Q: The site on this GGDEF domain-containing protein from Gaiella sp. mixes leucines, valines and a tyrosine with acidic and basic side chains. How does a binder cover the greasy surface while accommodating the charges? The starting point is a 92-residue minibinder.

Target: MAEAAADRAAAARDRAEAERLRDEAAAMLTLAATDELTGAWSRRFGLDELEKTRVRAHREETRLVLVFVDVDKLKHINDQHGHQAGDELLGLIGYVVRAHLRPYDVAVRYGGDEFVCGIPNTSEADARARFGEIATVLKLLDREHSISFGVAEAGLGESLNRLIMRADADLLQARESRRFA

Starting binder: EKDFLNRELLLLIASFLERFEEADEEGRKKLVEEYKKYFREYFEEYIDQADDEEKEELREFLEEMVEVLEDEDLDEEEKGRKFFKLLIKARR

Predicted complex (target, then binder):
């Protein structure tokens, strides 16, 4: 009786410790997977999350829109105001982007001055409006704070790499249009 | 991530800055009083739900935002940069 009760108590403590250790490991993985400066996913983990989102949208036959974002003139800001100023801008952009996204939307810091966002169950027009609003908010806070973005809606069976390339191409076309408009 | 640092707050700041830039001096004074009311109403919902420590933090942040609105020495660009710094500080 007493020995069996002690064995059950020890087993319960072992299960609780194992669960705590799993929770700690999961928390550490989340910290490694997230870009500390921007709060977006890091590139490697973020690409995995985007692929999961793409696969789910394909299976469910729902829409997926990808948005490629560039921070305009980040090197110039760093050169003029120091790297702390550039980091503050990146941090704010990460915050503003994530504030405009839903919990199951994905934001990835794809490069030093680049973000890639996956937005399921939306239209290309709605994604453009959302990121147009982001660009406007940033510019109202400071006229030197500007982003450029491009949009692509996923085609049936389209790979993530092709989708990213199409969004990037749309960004480049938008920049050319602004230069001559 | 803090609940009050959401899209609604960002839009409130943005709308103020945009209207402040376009307004004349008389209009600007009216906008400041109007937006002080809007910011207080926005934060009241979060303050009502917060514990005592968080309430104090929210009230301090609101006071800083209101000080930026009221500062007659700042133009729209300077107010924007001040709001930017407050947002960065609050994200922490």
């Amino acid at each position: 009786m007493a020995e069996a009760a002690a064995d059950r108590a020890a087993a319960a403590r072992d299960r609780a410790e194992a669960e705590r250790l799993r929770d700690e490991a999961a928390a550490m993985l989340t910290l490694a997977a997230t870009d500390e400066l921007t709060g977006a996913w890091s590139r490697r983990f973020g690409l995995d999350e985007l692929e999961k989102t793409r696969v789910r949208a394909h299976r469910e036959e729902t829409r997926l829109v990808l948005v490629f974002v560039d921070v305009d003139k980040l090197k110039h800001i760093n050169d003029q105001h120091g790297h702390q100023a550039g980091d503050e801008l990146l941090g704010l952009i990460g915050y503003v982007v994530r504030a405009h996204l839903r919990p199951y939307d994905v934001a990835v810091r794809y490069g030093g001055d680049e973000f890639v966002c996956g937005i399921p169950n939306t239209s290309e027009a709605d994604a453009r409006a959302r990121f147009g609003e982001i660009a406007t908010v940033l510019k109202l806070l400071d006229r030197e704070h500007s982003i450029s973005f491009g949009v692509a809606e996923a085609g049936l069976g389209e790979s993530l790499n092709r989708l990213i390339m199409r969004a990037d191409a749309d960004l480049l076309q938008a920049r050319e249009s602004r230069r001559f408009a | 991530e803090k609940d009050f640092l959401n899209r609604e707050l960002l839009l409130l700041i943005a709308s103020f800055l945009e209207r402040f830039e376009e307004a004349d001096e008389e209009g600007r004074k009216k906008l400041v009083e109007e937006y002080k009311k809007y910011f207080r109403e926005y934060f009241e919902e979060y303050i009502d739900q917060a514990d005592d420590e968080e309430k104090e933090e929210l009230r301090e942040f609101l006071e800083e935002m209101v000080e930026v609105l009221e500062d007659e020495d700042l133009d729209e660009e300077e107010k924007g940069r001040k709001f930017f710094k407050l947002l960065i500080k609050a994200r922490r």

A: Burying nonpolar surface is generally favorable, whereas a charge taken out of water usually needs a partner. Each round weighs one substitution against the incumbent, the best design so far. All structures and binding effects here are computed predictions, not measurements.

Q: Classify the effect of Arg7→Glu on affinity: enhancing, neutral or detrimental?

A: Strongly detrimental, as predicted. Arg7, in the binder's first helix, rests against the target's His100 and forms a salt bridge with its Glu133. Glutamate would put two negative charges together, a plausible cause, but the variant has no reliable modelled pose from which to read contacts. The starting design remains the incumbent.

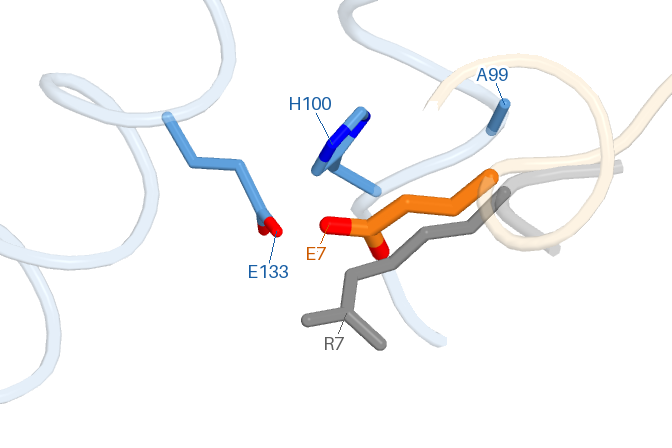
Arg7→Glu is laid onto the earlier pose, with the old side chain gray, the new one orange, and target residues Ala99, His100 and Glu133 blue. Throughout, dashed lines are the polar contacts of just the one model drawn; a bond that most other predictions lack is treated as absent in the text.

Q: Does binding survive Arg7→Gln intact?

A: No, predicted binding weakens sharply, and arginine stays. Again the variant cannot be placed with confidence. Glutamine is polar but uncharged, so repulsion cannot explain both results; losing arginine's pairing with the target's Glu133 could.

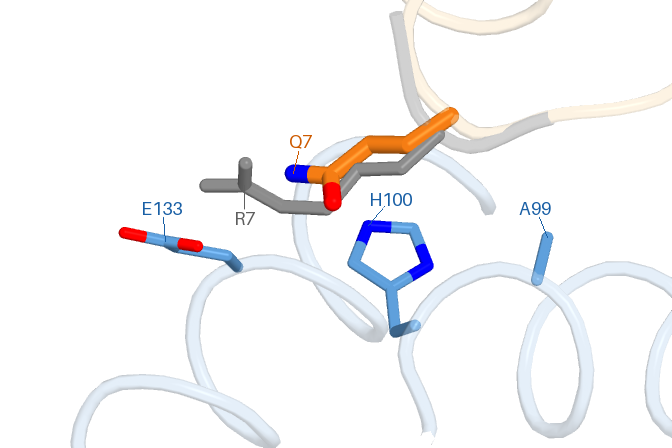
Arg7→Gln is shown with target residues Ala99, His100 and Glu133.

Q: Does the Arg81→Lys variant retain, exceed or fall short of the incumbent's binding?

A: It exceeds it in the prediction and becomes the incumbent. At this position in the binder's fourth helix, both residues lie against the target's Asp142 and make a backbone-to-backbone hydrogen bond with its Leu141. Lysine keeps a positive charge near that aspartate, in a smaller group. Elsewhere, binder Glu77 stops packing against target Arg143. These contacts do not explain the gain.

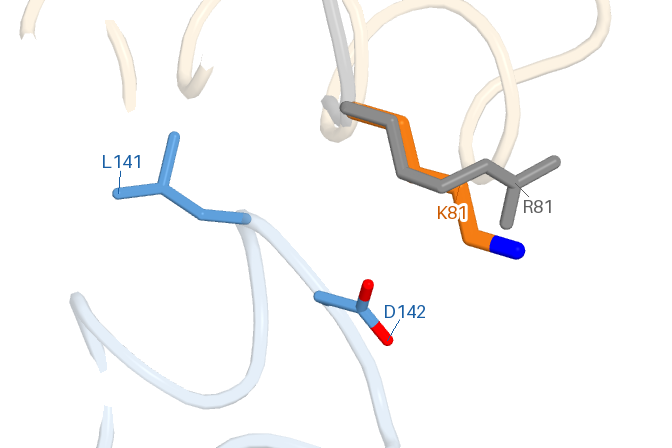
Arg81→Lys is shown with target residues Leu141 and Asp142.

Q: What is your verdict on Lys81→Glu: a help, a hindrance or neither?

A: A major hindrance to predicted binding, so Lys81 is carried forward. No dependable pose emerges to show what becomes of its contacts with target Leu141 and Asp142. Glutamate has the same backbone groups for hydrogen bonding, which points to the side chain: an acid beside the target's Asp142 is probably repelled.

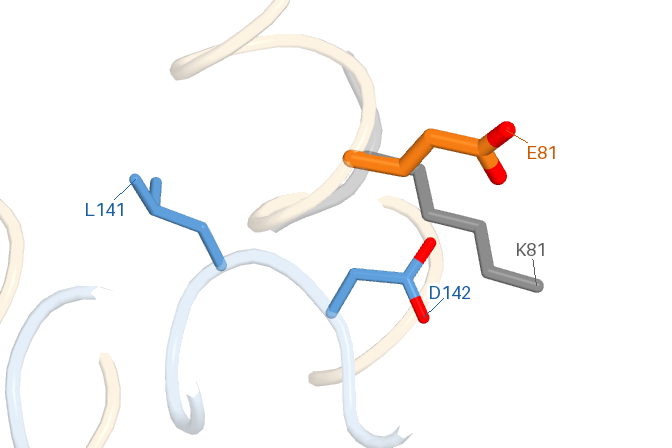
Lys81→Glu is laid onto the earlier pose beside target residues Leu141 and Asp142.

Q: Is Phe84→His enhancing, neutral or detrimental?

A: Detrimental to computed affinity, and the incumbent stands. Phe84, in the binder's fourth helix, touches the target's Glu88, Leu92 and His145. Histidine keeps Leu92 and His145 but loses Glu88. Binder Leu87 also leaves target Leu92, while binder Arg91 loses its contact with target Gly91 and its hydrogen bond to the backbone of target Leu37. A smaller, more polar ring may seat this stretch of helix less snugly.

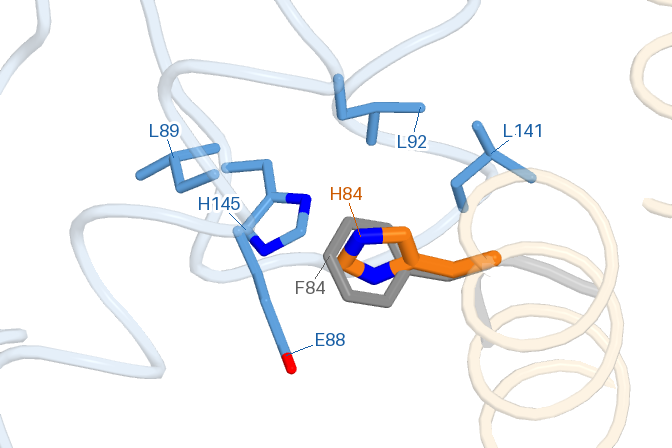
Phe84→His is shown with target residues Glu88, Leu89, Leu92, Leu141 and His145.

Q: Does binding come through Phe84→Tyr intact?

A: No, it is predicted to weaken, and the substitution is dropped. Like histidine, tyrosine keeps the target's Leu92 and His145 and gives up its Glu88. Binder Arg7 also comes near target Arg130, a like charge. The added hydroxyl shows no hydrogen bond to the target, so it may bring a cost in desolvation or fit without any return.

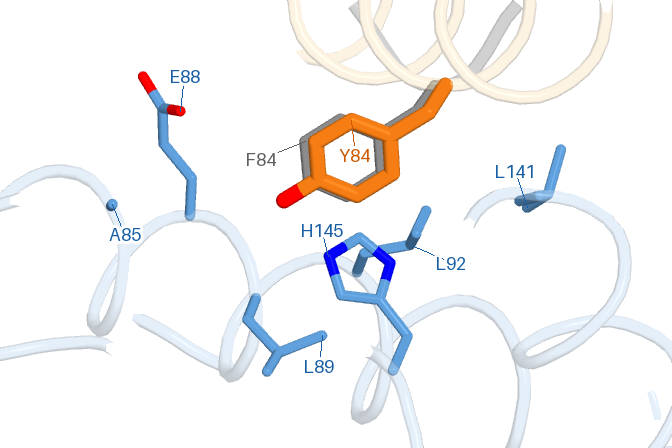
Phe84→Tyr is shown with target residues including Glu88, Leu92 and His145.

Q: Determine whether Leu10→Val retains, exceeds or falls short of the incumbent's binding.

A: It falls far short in the prediction, so leucine stays. From the binder's first helix, Leu10 reaches a hydrophobic patch formed by the target's Tyr95, Val96 and Val137. Valine no longer touches Val96, and binder Leu87 loses target Leu92 and Leu141. Valine is nonpolar too, but shorter and less comfortable in a helix, so reach and shape seem to matter here.

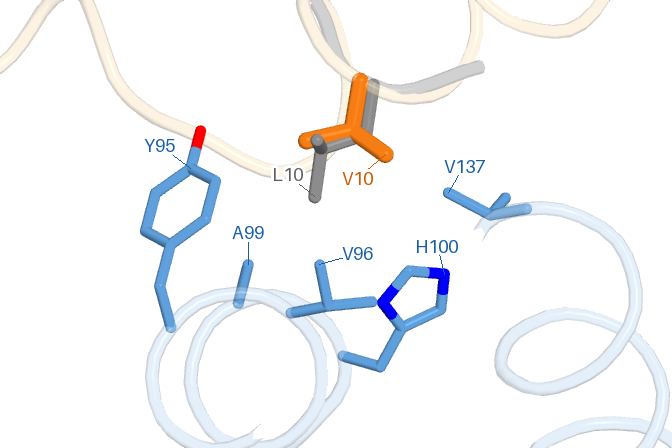
Leu10→Val is shown with target residues Tyr95, Val96, Ala99, His100 and Val137.

Q: Would you call Arg7→Phe a help, a hindrance or neither?

A: A large hindrance to modelled binding, and it is not kept. The ring touches the target's Val96, His100, Glu133, Ile134 and Val137, a broader patch than arginine does, and binder Arg92 gains a salt bridge to target Glu88. However, the salt bridge to target Glu133 disappears, as does binder Leu11's contact with that residue. Extra packing apparently cannot make up for leaving the acid without its partner.

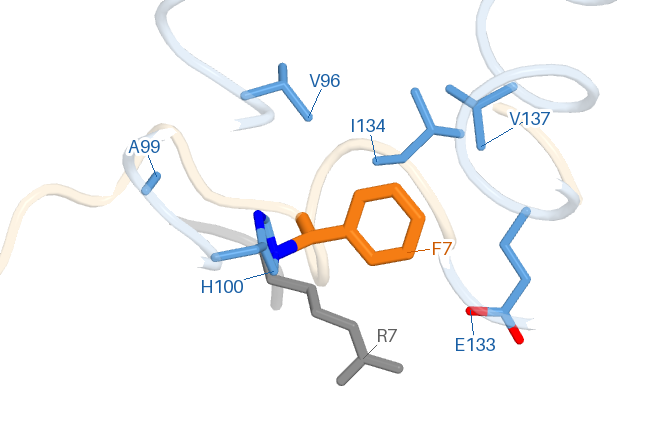
Arg7→Phe is shown with target residues including Val96, His100, Glu133, Ile134 and Val137.

Q: How would you classify Lys85→Arg: enhancing, neutral or detrimental?

A: Neutral for predicted affinity, so the incumbent keeps Lys85. From the binder's fourth helix, either side chain forms a salt bridge with the target's Glu88. That pairing seems indifferent to which group supplies the positive charge.

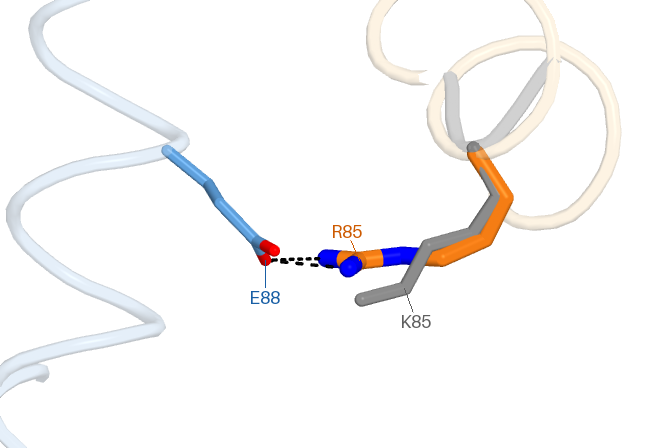
Lys85→Arg is shown with target residue Glu88.

Q: Does binding hold up under Arg7→Ile?

A: No, computed binding weakens greatly, and Arg7 stays. Isoleucine still touches the target's His100 but cannot pair with its Glu133. Acidic, neutral polar, aromatic and aliphatic replacements all fare badly, and the missing salt bridge is the simplest inference that covers them all.

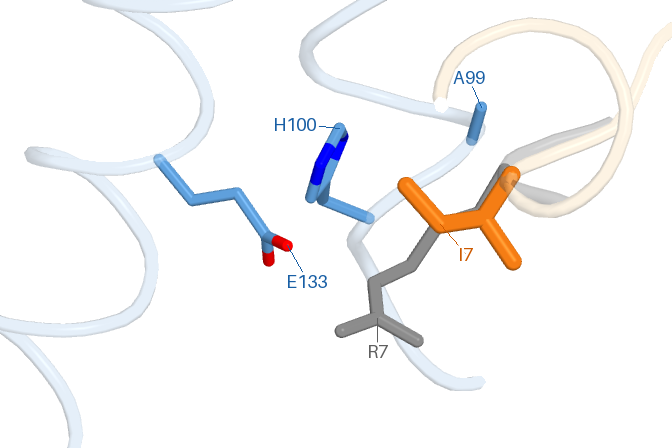
Arg7→Ile is shown with target residues Ala99, His100 and Glu133.

Q: Does Glu1→Ser retain, exceed or fall short of the incumbent's binding?

A: It retains about the same predicted binding, leaving the incumbent in place. Glu1, in the loop that begins the binder, forms a salt bridge with the target's Arg98, whereas serine makes no lasting contact. Chain ends tend to be mobile and well hydrated, which may be why this ion pair is worth so little.

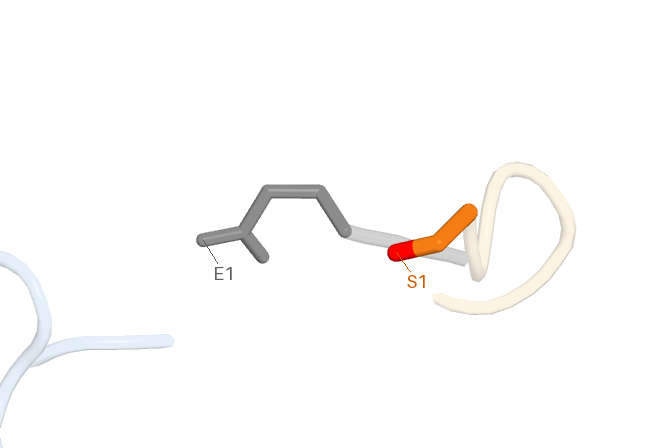
Glu1→Ser is shown with the old binder laid onto the new pose and no target residue close enough to draw.

Q: Your verdict on Leu17→Ser: help, hindrance or neither?

A: A severe hindrance, by the prediction, so leucine is kept. Leu17, in the binder's first helix, lies against the target's Leu140 and Leu141, while serine only grazes Leu140. Binder Ala14 picks up target Leu140, but binder Leu10 loses target Val137, and binder Lys81 loses its backbone hydrogen bond to target Leu141. A small polar residue probably covers these leucines poorly and loosens the surrounding fit.

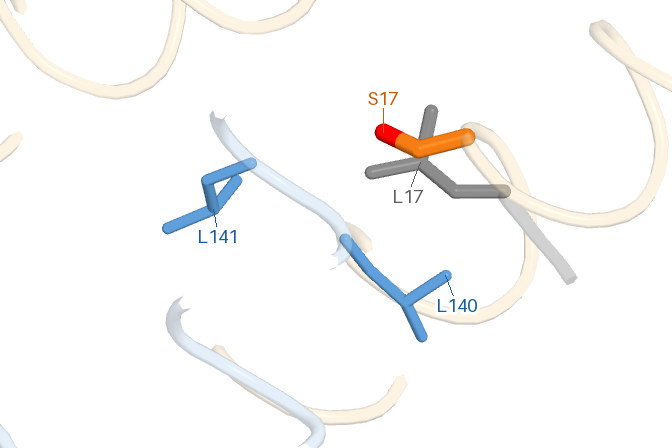
Leu17→Ser is shown with target residues Leu140 and Leu141.

Q: Classify Phe84→Lys: enhancing, neutral or detrimental?

A: Strongly enhancing for predicted affinity, and this variant, which also carries Lys81, becomes the incumbent. Lysine gives up phenylalanine's contact with target Glu88 but still lies against target Leu92. It also packs against the target's Asp142, forms a salt bridge with it, and hydrogen bonds to the target's His145. Elsewhere, binder Glu77 regains its packing against target Arg143, while binder Leu17 loses target Leu141, binder Leu87 loses target Leu92, and binder Lys85 loses its salt bridge to target Glu88.

Lysine's carbon chain probably does some of the ring's nonpolar work while its charged tip satisfies the target's polar loop. Histidine and tyrosine lose the same Glu88 contact without making those polar bonds, which could explain the difference.

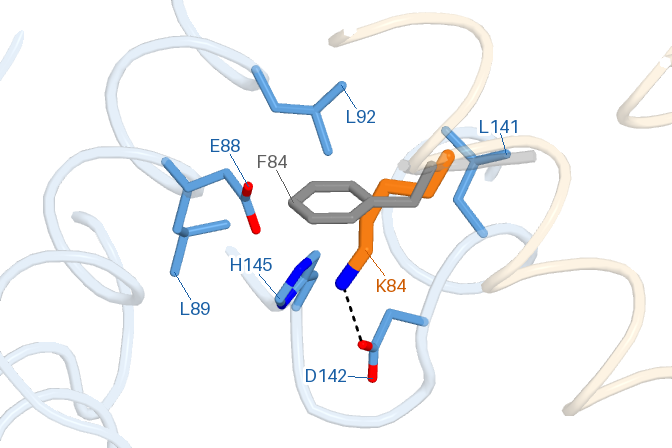
Phe84→Lys is shown with target residues including Glu88, Leu92, Asp142 and His145.

Q: Does binding survive Ile88→Leu intact?

A: Yes, predicted binding is about the same, and the incumbent keeps isoleucine. In the binder's fourth helix, Ile88 touches the target's Glu88, whereas leucine touches the target's Leu92 instead. The two isomers appear to trade one contact for another of similar value.

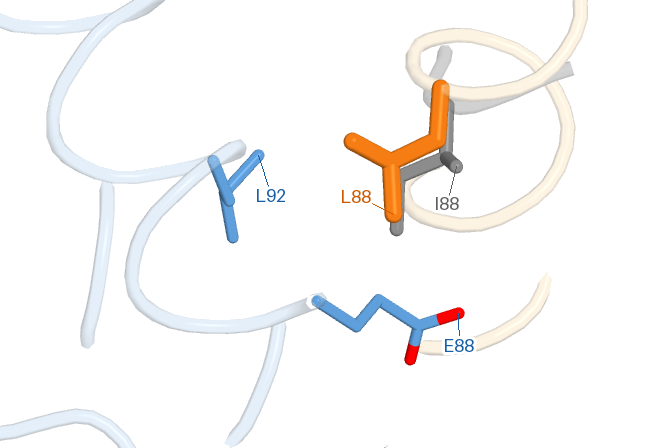
Ile88→Leu is shown with target residues Glu88 and Leu92.

Q: Does the Leu5→Thr variant retain, exceed or fall short of the incumbent's binding?

A: It is predicted to fall far short, and is set aside. Leu5, in the binder's opening loop, rests on the target's Tyr95, while threonine finds no stable contact. Binder Glu1 also loses its salt bridge to target Arg98. Binder Arg91 is no longer close to that like-charged arginine, and gains contact with target Gly91 and a hydrogen bond to the backbone of target Leu37, yet this does not compensate. Since the Glu1 bridge looks dispensable in the earlier round, lost hydrophobic packing on Tyr95 is the likelier cause.

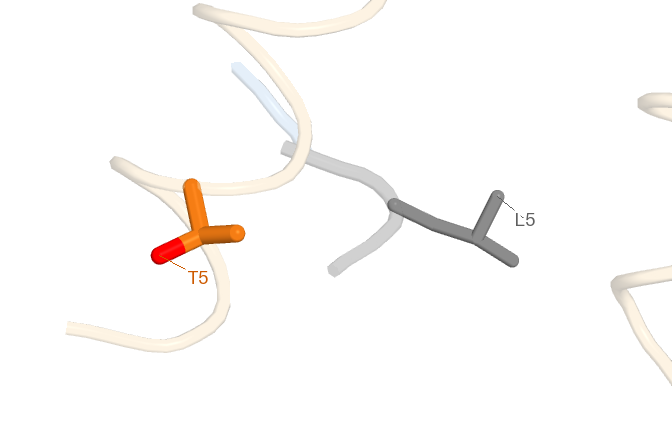
Leu5→Thr is shown with the old binder laid onto the new pose and no target residue near enough to draw.

Q: Which design comes out best overall?

A: The one carrying Arg81→Lys/Phe84→Lys. Its predicted binding is far better than the starting design's, and its interface is modelled with confidence. Each substitution improves the prediction in its own round, with the larger step at position 84.

Final binder: EKDFLNRELLLLIASFLERFEEADEEGRKKLVEEYKKYFREYFEEYIDQADDEEKEELREFLEEMVEVLEDEDLDEEEKGKKFKKLLIKARR

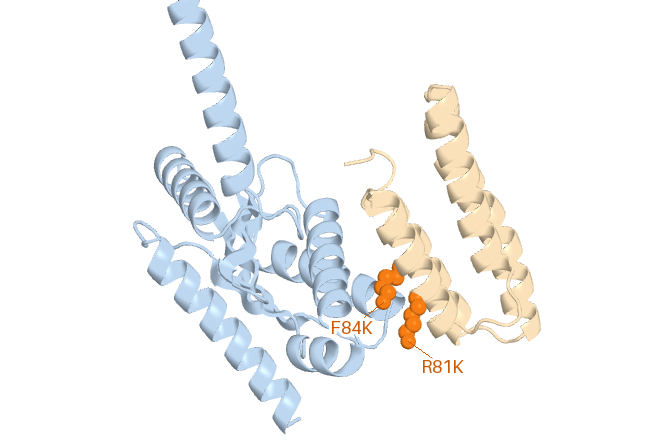
The final complex is shown with the target pale blue, the binder pale orange, and the changed side chains, Lys81 and Lys84, as orange spheres.

Q: What does this target want from a binder?

A: The predictions favor leucine at binder positions 5, 10 and 17, covering the target's Tyr95, Val96, Val137 and Leu140. They also favor well-placed positive charges: Arg7 paired with target Glu133, Lys81 beside target Asp142, and Lys84 lying against target Leu92 while bonding to target Asp142 and His145. Binder Glu76 and Glu77 pair with target Arg143, and binder Leu87 adds nonpolar contact, though no round tests them directly. Binder positions 1, 85 and 88 tolerate the substitutions tried.

The predictions disfavor shorter or polar replacements for the three tested leucines, loss of the positive charge at position 7, an acid at 81, and histidine or tyrosine at 84. They reward side chains that match the chemistry opposite them more than those that simply touch more of the target.